# Fitting a minibinder to a Pseudomonas monooxygenase family protein

How can a small helical protein grip a surface where oily side chains lie among charged groups and strand backbone? It must cover the nonpolar parts while giving any polar group it buries a partner to replace water. That is the problem posed by this site on an antibiotic biosynthesis monooxygenase family protein from Pseudomonas.

Target sequence: MHINAINTLEVRFAEEPDDSFEQRLAVYRERFEAEQGCVGFSVSRSQLEPHLWLLTGHWANAAQMTEHFHTEGMTELVRELVEYQASVNFASFSKVITED

Starting binder, 94 residues: NKKDIKKMIYLLRKQAKIVEKLKKRAEKGEGVEDYIMASLIFRIKLERLFEVVKENPDDKELIEIFKELAEIYKEEFEKLAGIYDDDFFDDFFN

Folding the sequences together gives this model.
Amino acid sequence: MHINAINTLEVRFAEEPDDSFEQRLAVYRERFEAEQGCVGFSVSRSQLEPHLWLLTGHWANAAQMTEHFHTEGMTELVRELVEYQASVNFASFSKVITED
Amino acid sequence: NKKDIKKMIYLLRKQAKIVEKLKKRAEKGEGVEDYIMASLIFRIKLERLFEVVKENPDDKELIEIFKELAEIYKEEFEKLAGIYDDDFFDDFFN
């Protein structure tokens, strides 16, 4: 399954999240990866800014990515990030160079 | 506490500026998904501030700040006309 759309949540935490949050992120990742059209979901930390994290979804197409934005799981994740007083920046991207 | 509340307000104002910028692009059909998600983030932060307002019913300055920010949310969503009457807080989270 090819990746044709991606979304990012750029998260800057005010306080370092605890281990229980990382465990819940693993559950969110599993949940999202089970959604139709999800090729992968990753959680990354900036090498230079330890409170800056990047959550990335990889999708087969824009329609399936957009359906994900309206799920309970996405809303629940955003609520948790707000509880950490995080700065959250969402962005979505389409594939520019396609393969035949 | 008051320091945490000031930070909540700061982040919420920052998010409002992001939503406003994205709205202008979305009106041209550009980045509609980004606008929708930025608006969701703004709404969730506003809901959290509302809980703090309910816990501080005598803080008139906080209430006025919340009303200001909630007005921005009203302008971004079509169902909000008339919400700022006596029932605003109940209608907002209905």

All structures and outcomes here are computed, with predicted complexes judged at their interface, and none is measured. Each candidate makes its swaps in the binder and is compared with the baseline, the best design so far.

## Candidate 1

Does Asp4→Ser + Glu30→Asp hurt binding?

Prediction: No, binding is essentially unchanged.

In the binder's first helix, Asp4 only grazes the target's Gln85, whereas serine hydrogen-bonds to it. Loop position 30 has no lasting target contact with either acid. An exposed hydrogen bond may gain little over one with water. The starting design remains the baseline.

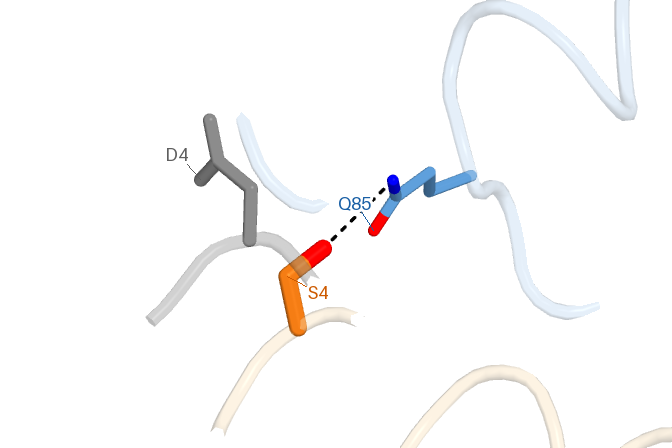
Asp4→Ser beside the target's Gln85, with the old side chain gray, the new one orange and target residues blue. Dashes in these pictures mark polar contacts in a single prediction; the text follows the consensus of the predictions, so the two can differ.

## Candidate 2

Is Gln15→Trp + Arg43→Gln likely to gain or lose affinity?

Prediction: Likely to lose affinity.

First-helix position 15 trades a faint touch on the target's Val88 for tryptophan against Phe90, while position 43 stays off the target. Binder residues 33 and 36 gain contacts, but Asp34 loses a hydrogen bond to the target's Ser92, and Arg48 its salt bridge to the target's Glu83. The bulky ring may shift the pose. Neither swap is kept.

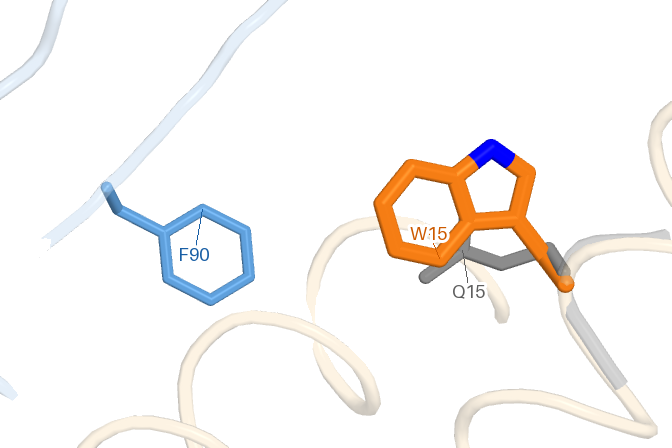
Gln15→Trp by the target's Phe90, with the old binder laid onto the new pose.

## Candidate 3

Where does Leu11→Glu + Ile44→His stand relative to the baseline?

Prediction: Far behind, with no reliable binding pose.

Leu11 in the first helix lies against the target's Gln85 and Ser87. Ile44 in the second covers the target's Val78, Arg79 and Val82. Polar replacements could be costly to bury at either spot, and both are discarded.

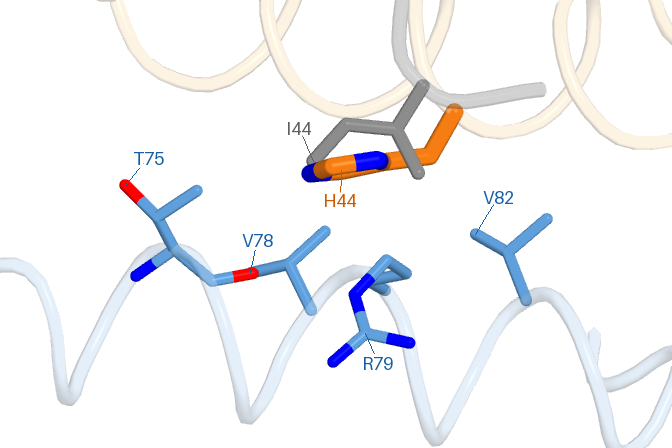
Ile44→His with the target's Thr75, Val78, Arg79 and Val82.

## Candidate 4

Is Met37→Val + Arg43→Trp a gain or a loss for binding?

Prediction: Seemingly a loss.

Met37, in the second helix, reaches the target's Phe69, Met74 and Phe90. The shorter valine keeps both rings but misses Met74, plausibly leaving this oily patch underfilled. Position 43 again makes no steady contact, though an indirect effect is possible. The baseline stands.

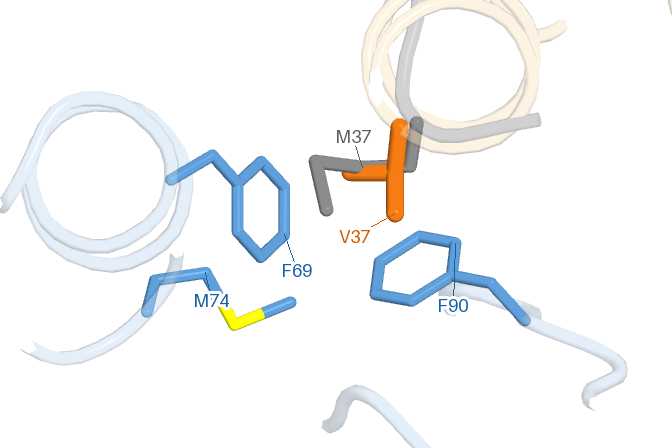
Met37→Val among the target's Phe69, Met74 and Phe90.

## Candidate 5

Does Glu33→Arg + Met37→Leu give better affinity than the baseline?

Prediction: No, much poorer affinity, and the pose is uncertain.

Glu33, early in the second helix, rests against the target's Thr66 and Phe69. Arginine reverses the charge and adds length, while branched leucine may fit the neighboring patch less well than flexible methionine. Either could be responsible, and the pair is dropped.

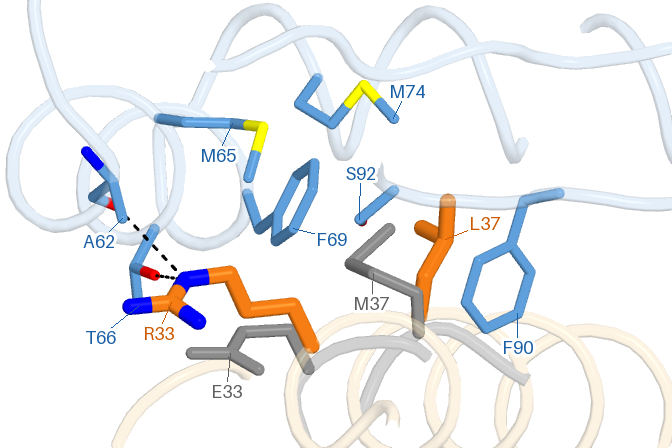
Glu33→Arg + Met37→Leu near the target's Thr66, Phe69, Met74 and Phe90.

## Candidate 6

With Asp4→Lys + Ile44→Ser + Arg48→Tyr, would the binder hold on more firmly?

Prediction: No, less firmly.

Lys4 settles against the target's Gln85, and the binder's Leu40 picks up the target's Thr75 and Val78. However, Ser44 retains only the target's Val82, and Tyr48 touches Val82 and Glu83 without arginine's salt bridge. The lost nonpolar cover and charge pairing probably outweigh the additions, so nothing carries forward.

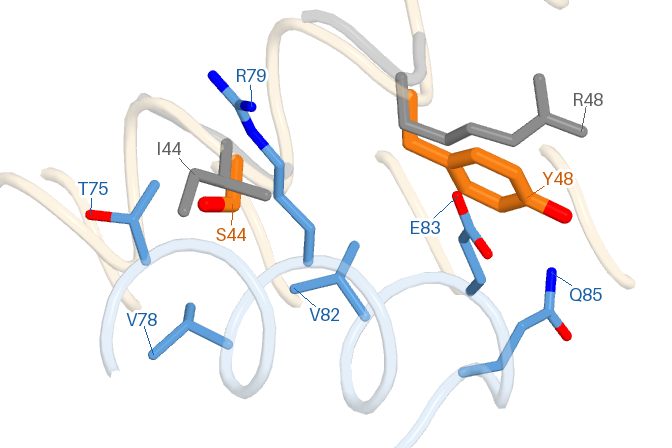
Ile44→Ser + Arg48→Tyr facing the target's Val78, Arg79, Val82 and Glu83.

## Candidate 7

Does Arg48→Lys + Phe77→Leu weaken binding?

Prediction: No, it stays about the same.

Lysine gives up contact with the target's Val82 but preserves the salt bridge to Glu83, suggesting that either positive side chain can serve here. The binder's Lys14 gains a hydrogen bond to the target's Ser87, and fourth-helix position 77 stays clear of the interface. The baseline is unchanged.

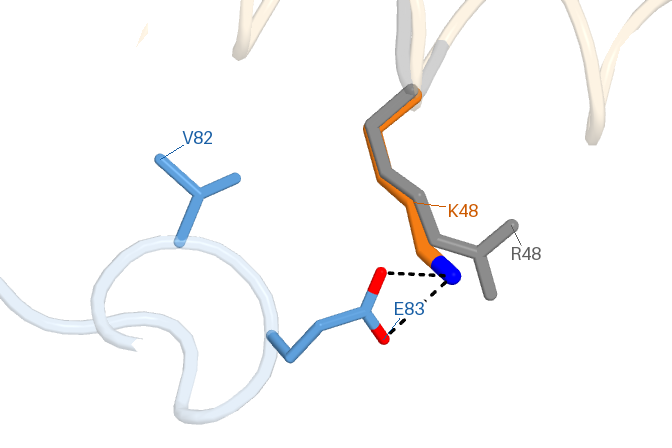
Arg48→Lys beside the target's Val82 and Glu83.

## Candidate 8

Should Asp4→Arg + Glu33→Asp gain or lose affinity?

Prediction: Likely to gain affinity.

Where aspartate merely brushed the target's Gln85, Arg4 lies against it and hydrogen-bonds to it through the backbone. Arg4 also forms a salt bridge with the target's Glu83 and a hydrogen bond to that residue's backbone. The shorter Asp33 keeps the target's Thr66 and Phe69 while adding a hydrogen bond to Thr66. Either swap could supply the gain, and both enter the new baseline.

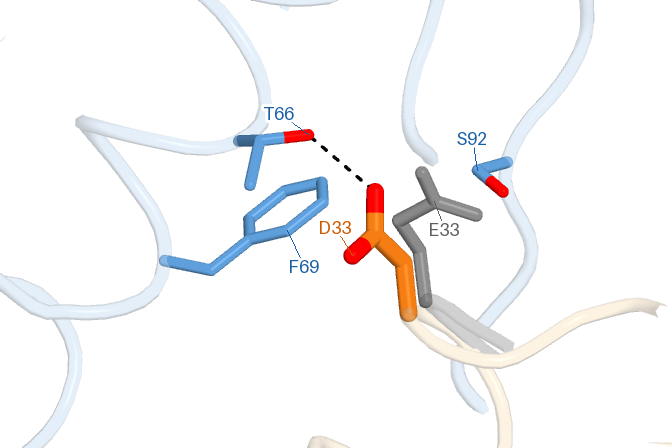
Glu33→Asp with the target's Thr66, Phe69 and Ser92.

## Candidate 9

How does Lys7→Arg + Ile44→Pro compare with the baseline?

Prediction: Far behind, with no dependable placement on the target.

First-helix Lys7 lies against the target's Gln85, and arginine preserves its charge. Proline is the likelier culprit: it lacks the backbone NH a helix needs and may distort the stretch covering the target's Val78 and Val82. The pair is rejected.

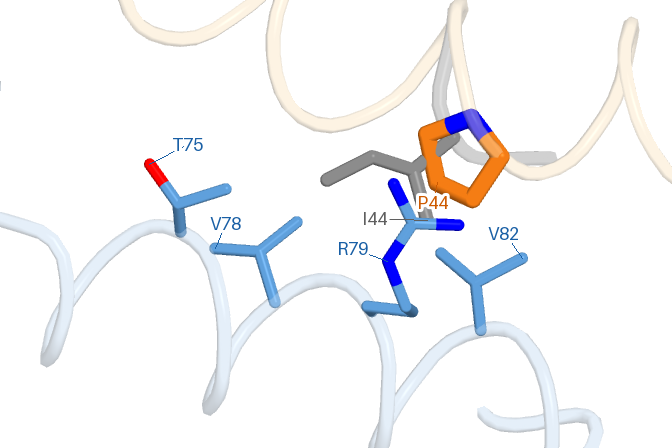
Ile44→Pro by the target's Val78, Arg79 and Val82.

## Candidate 10

Does Arg4→Lys + Ile44→Ser amount to a gain or a loss?

Prediction: Apparently a loss.

Lys4 keeps the charge but loses arginine's bonds to the target's Glu83 and Gln85, and the binder's Lys7 and Leu11 also leave Gln85. Ser44 touches the target's Arg79 and Val82 but misses Val78. New contacts from the binder's Ile36 and Leu40 apparently cannot compensate, so the baseline holds.

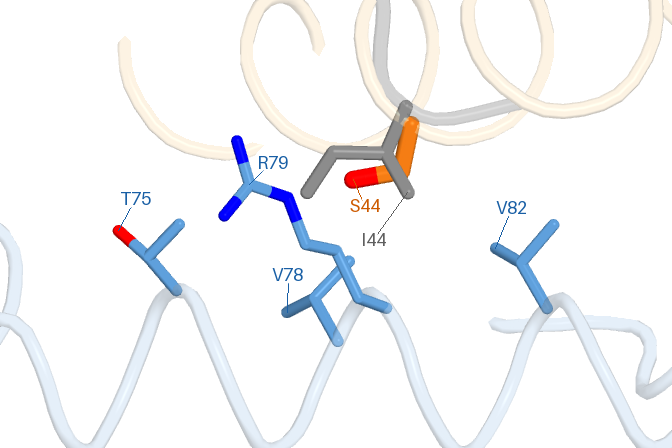
Ile44→Ser opposite the target's Val78, Arg79 and Val82.

## Candidate 11

Does Leu11→Lys + Glu47→Tyr improve affinity?

Prediction: No, affinity is poorer.

Lys11 loses leucine's contacts with the target's Gln85 and Ser87. In the second helix, uncharged Tyr47 cannot replace glutamate's salt bridge to the target's Arg79. The binder's Arg4 also sheds hydrogen bonds, hinting that the first helix sits less securely. Neither swap stays.

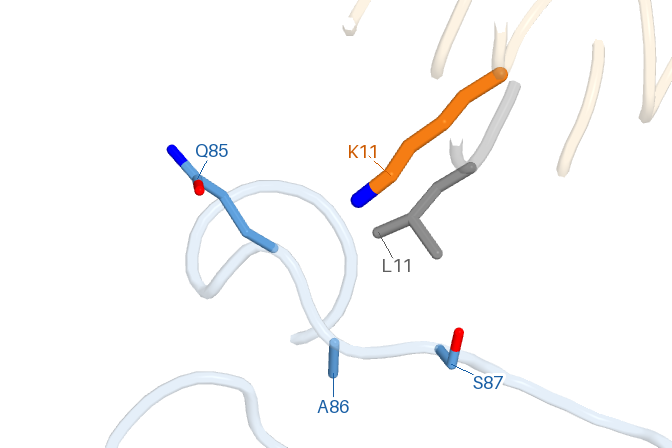
Leu11→Lys near the target's Gln85, Ala86 and Ser87.

## Candidate 12

Would Leu11→Val + Glu47→Asp make the binder grip more firmly?

Prediction: No, far less firmly.

Both swaps preserve chemical character but shorten the side chain, and neither residue now stays in touch with the target. The binder's Arg4 loses hydrogen bonds and its Lys7 leaves the target's Gln85. Reach seems to matter, although the contacts do not explain why this fares worse than candidate 11. The baseline stays.

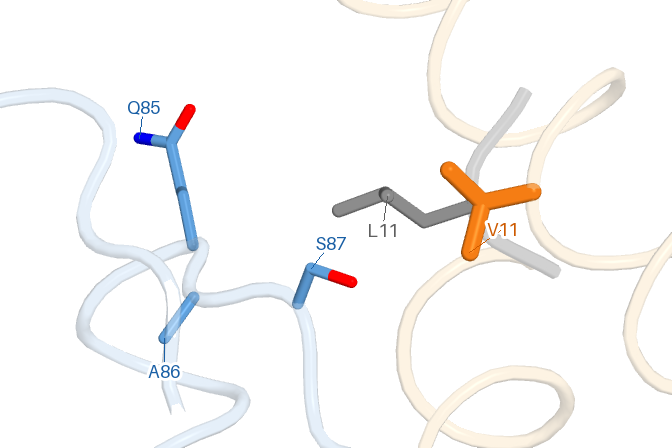
Leu11→Val near the target's Gln85, Ala86 and Ser87.

## Candidate 13

Does Arg4→Gln + Met37→Lys hurt binding?

Prediction: Yes, severely, and no trustworthy pose emerges.

Glutamine removes the charge that paired with the target's Glu83. Lysine resembles methionine in length, but in the old pose it would put a charge among the target's Phe69, Met74 and Phe90, a likely penalty. Both are set aside.

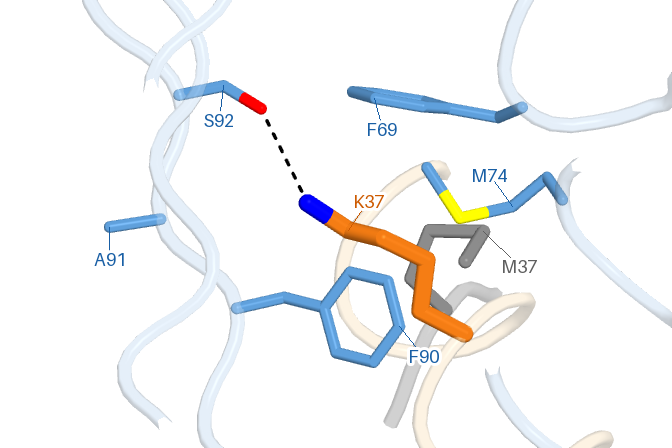
Met37→Lys with the target's Phe69, Met74 and Phe90.

## Candidate 14

Is affinity likely to rise or fall with Ile44→Leu + Leu69→Asp?

Prediction: Likely to rise.

Leu44 keeps the target's Val78 and Arg79 but releases Val82, while third-helix position 69 remains away from the target. The binder's Ile36 and Leu40 gain the target's His70 and Thr75, respectively. Yet Arg48 loses its salt bridge, and Lys7 and Leu11 leave the target's Gln85.

Leucine stays nonpolar and suits helices, which may help, but these mixed contacts do not clearly explain the gain. Both swaps join the baseline.

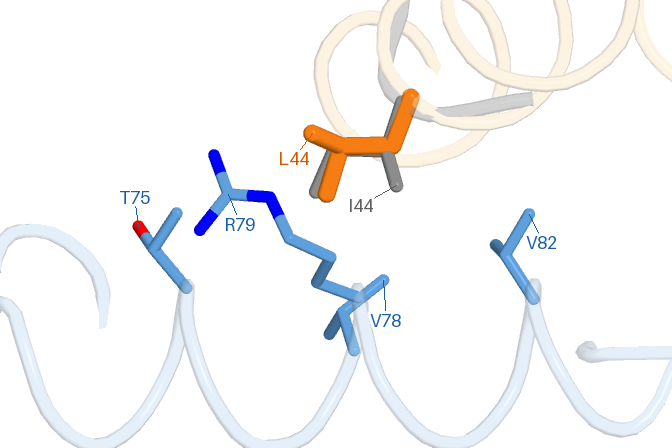
Ile44→Leu with the target's Thr75, Val78, Arg79 and Val82.

## Candidate 15

Where does Lys7→Arg + Asp34→Glu + Ile36→Thr stand against the baseline?

Prediction: Ahead of it.

Lys7 had no steady partner, whereas Arg7 touches the target's Ala14 and hydrogen-bonds to the backbone of Gln85. In the second helix, the longer Glu34 keeps the target's Phe90 and Ser92 and adds a hydrogen bond to the Ser92 backbone. Thr36 only skims the target's His70, where isoleucine rested, and the binder's Arg48 regains its salt bridge.

The backbone bonds plausibly help, though no swap is tested alone. All three carry forward.

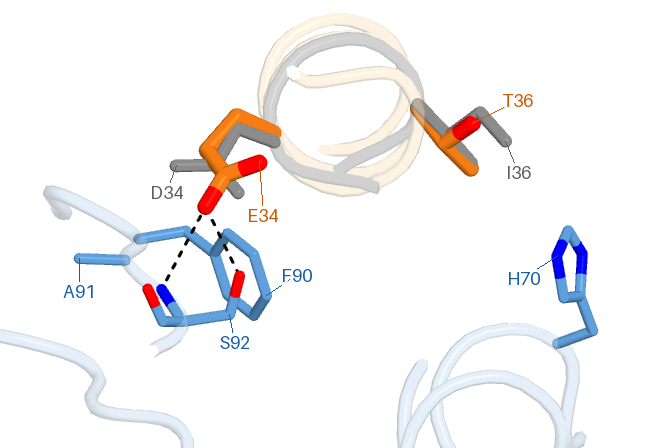
Asp34→Glu + Ile36→Thr near the target's His70, Phe90 and Ser92.

## Candidate 16

Is Arg7→Gln + Glu34→Ala + Met37→Arg a gain or a loss?

Prediction: Seemingly a large loss, with no convincing pose.

Gln7 has less reach than the arginine that met the target's Ala14 and Gln85. Ala34 has no side-chain group to bond with the target's Ser92, and Arg37 brings charge to the oily patch. Any of these could contribute, and none is adopted.

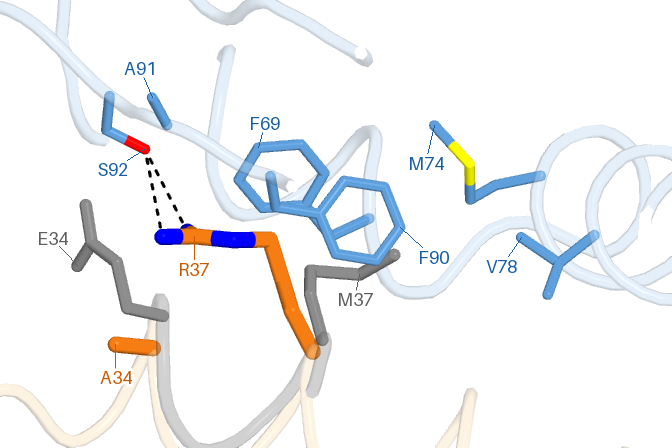
Met37→Arg + Glu34→Ala by the target's Phe69, Met74, Phe90 and Ser92.

## What the target wants

Candidate 15 is the best overall, predicted to bind far better than the start, with a confidently modelled interface. It carries Asp4→Arg + Lys7→Arg + Glu33→Asp + Asp34→Glu + Ile36→Thr + Ile44→Leu + Leu69→Asp.

Final sequence: NKKRIKRMIYLLRKQAKIVEKLKKRAEKGEGVDEYTMASLIFRLKLERLFEVVKENPDDKELIEIFKEDAEIYKEEFEKLAGIYDDDFFDDFFN

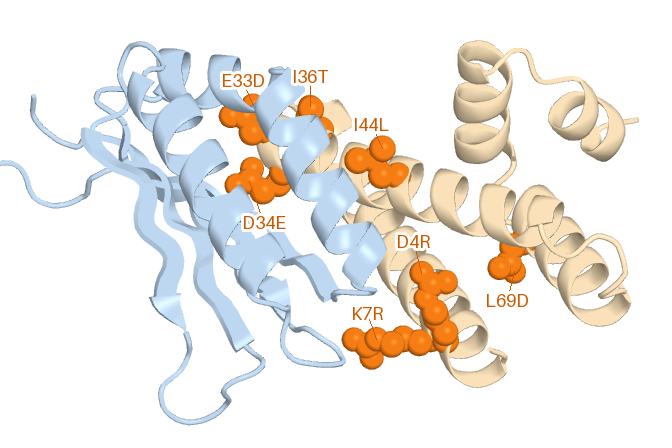
The final complex, with the target pale blue, the binder pale orange and side chains that differ from the start as orange spheres.

The predictions favor a nonpolar face on the binder's second helix. Met37 fills the patch formed by the target's Phe69, Met74 and Phe90, while Leu40, Ile41 and Leu44 cover the target's Thr75, Val88 and Val78, respectively.

Around that face, they favor polar groups with suitable reach. The binder's Asp33 and Glu34 hydrogen-bond to the target's Thr66 and Ser92. Its Lys45 bonds to the backbone of the target's Ala86, and a positive residue at 48 pairs with the target's Glu83, which also has the binder's like-charged Glu51 nearby. In the first helix, Arg4, Arg7, Met8 and Leu11 gather around the target's Gln85, although Arg4 no longer shows its earlier salt bridge.

Since swaps always come in groups, the cautions are inferences. The predictions favor keeping Glu47 and avoiding charged or shorter side chains at binder positions 11 and 37, as well as polar residues or proline at 44.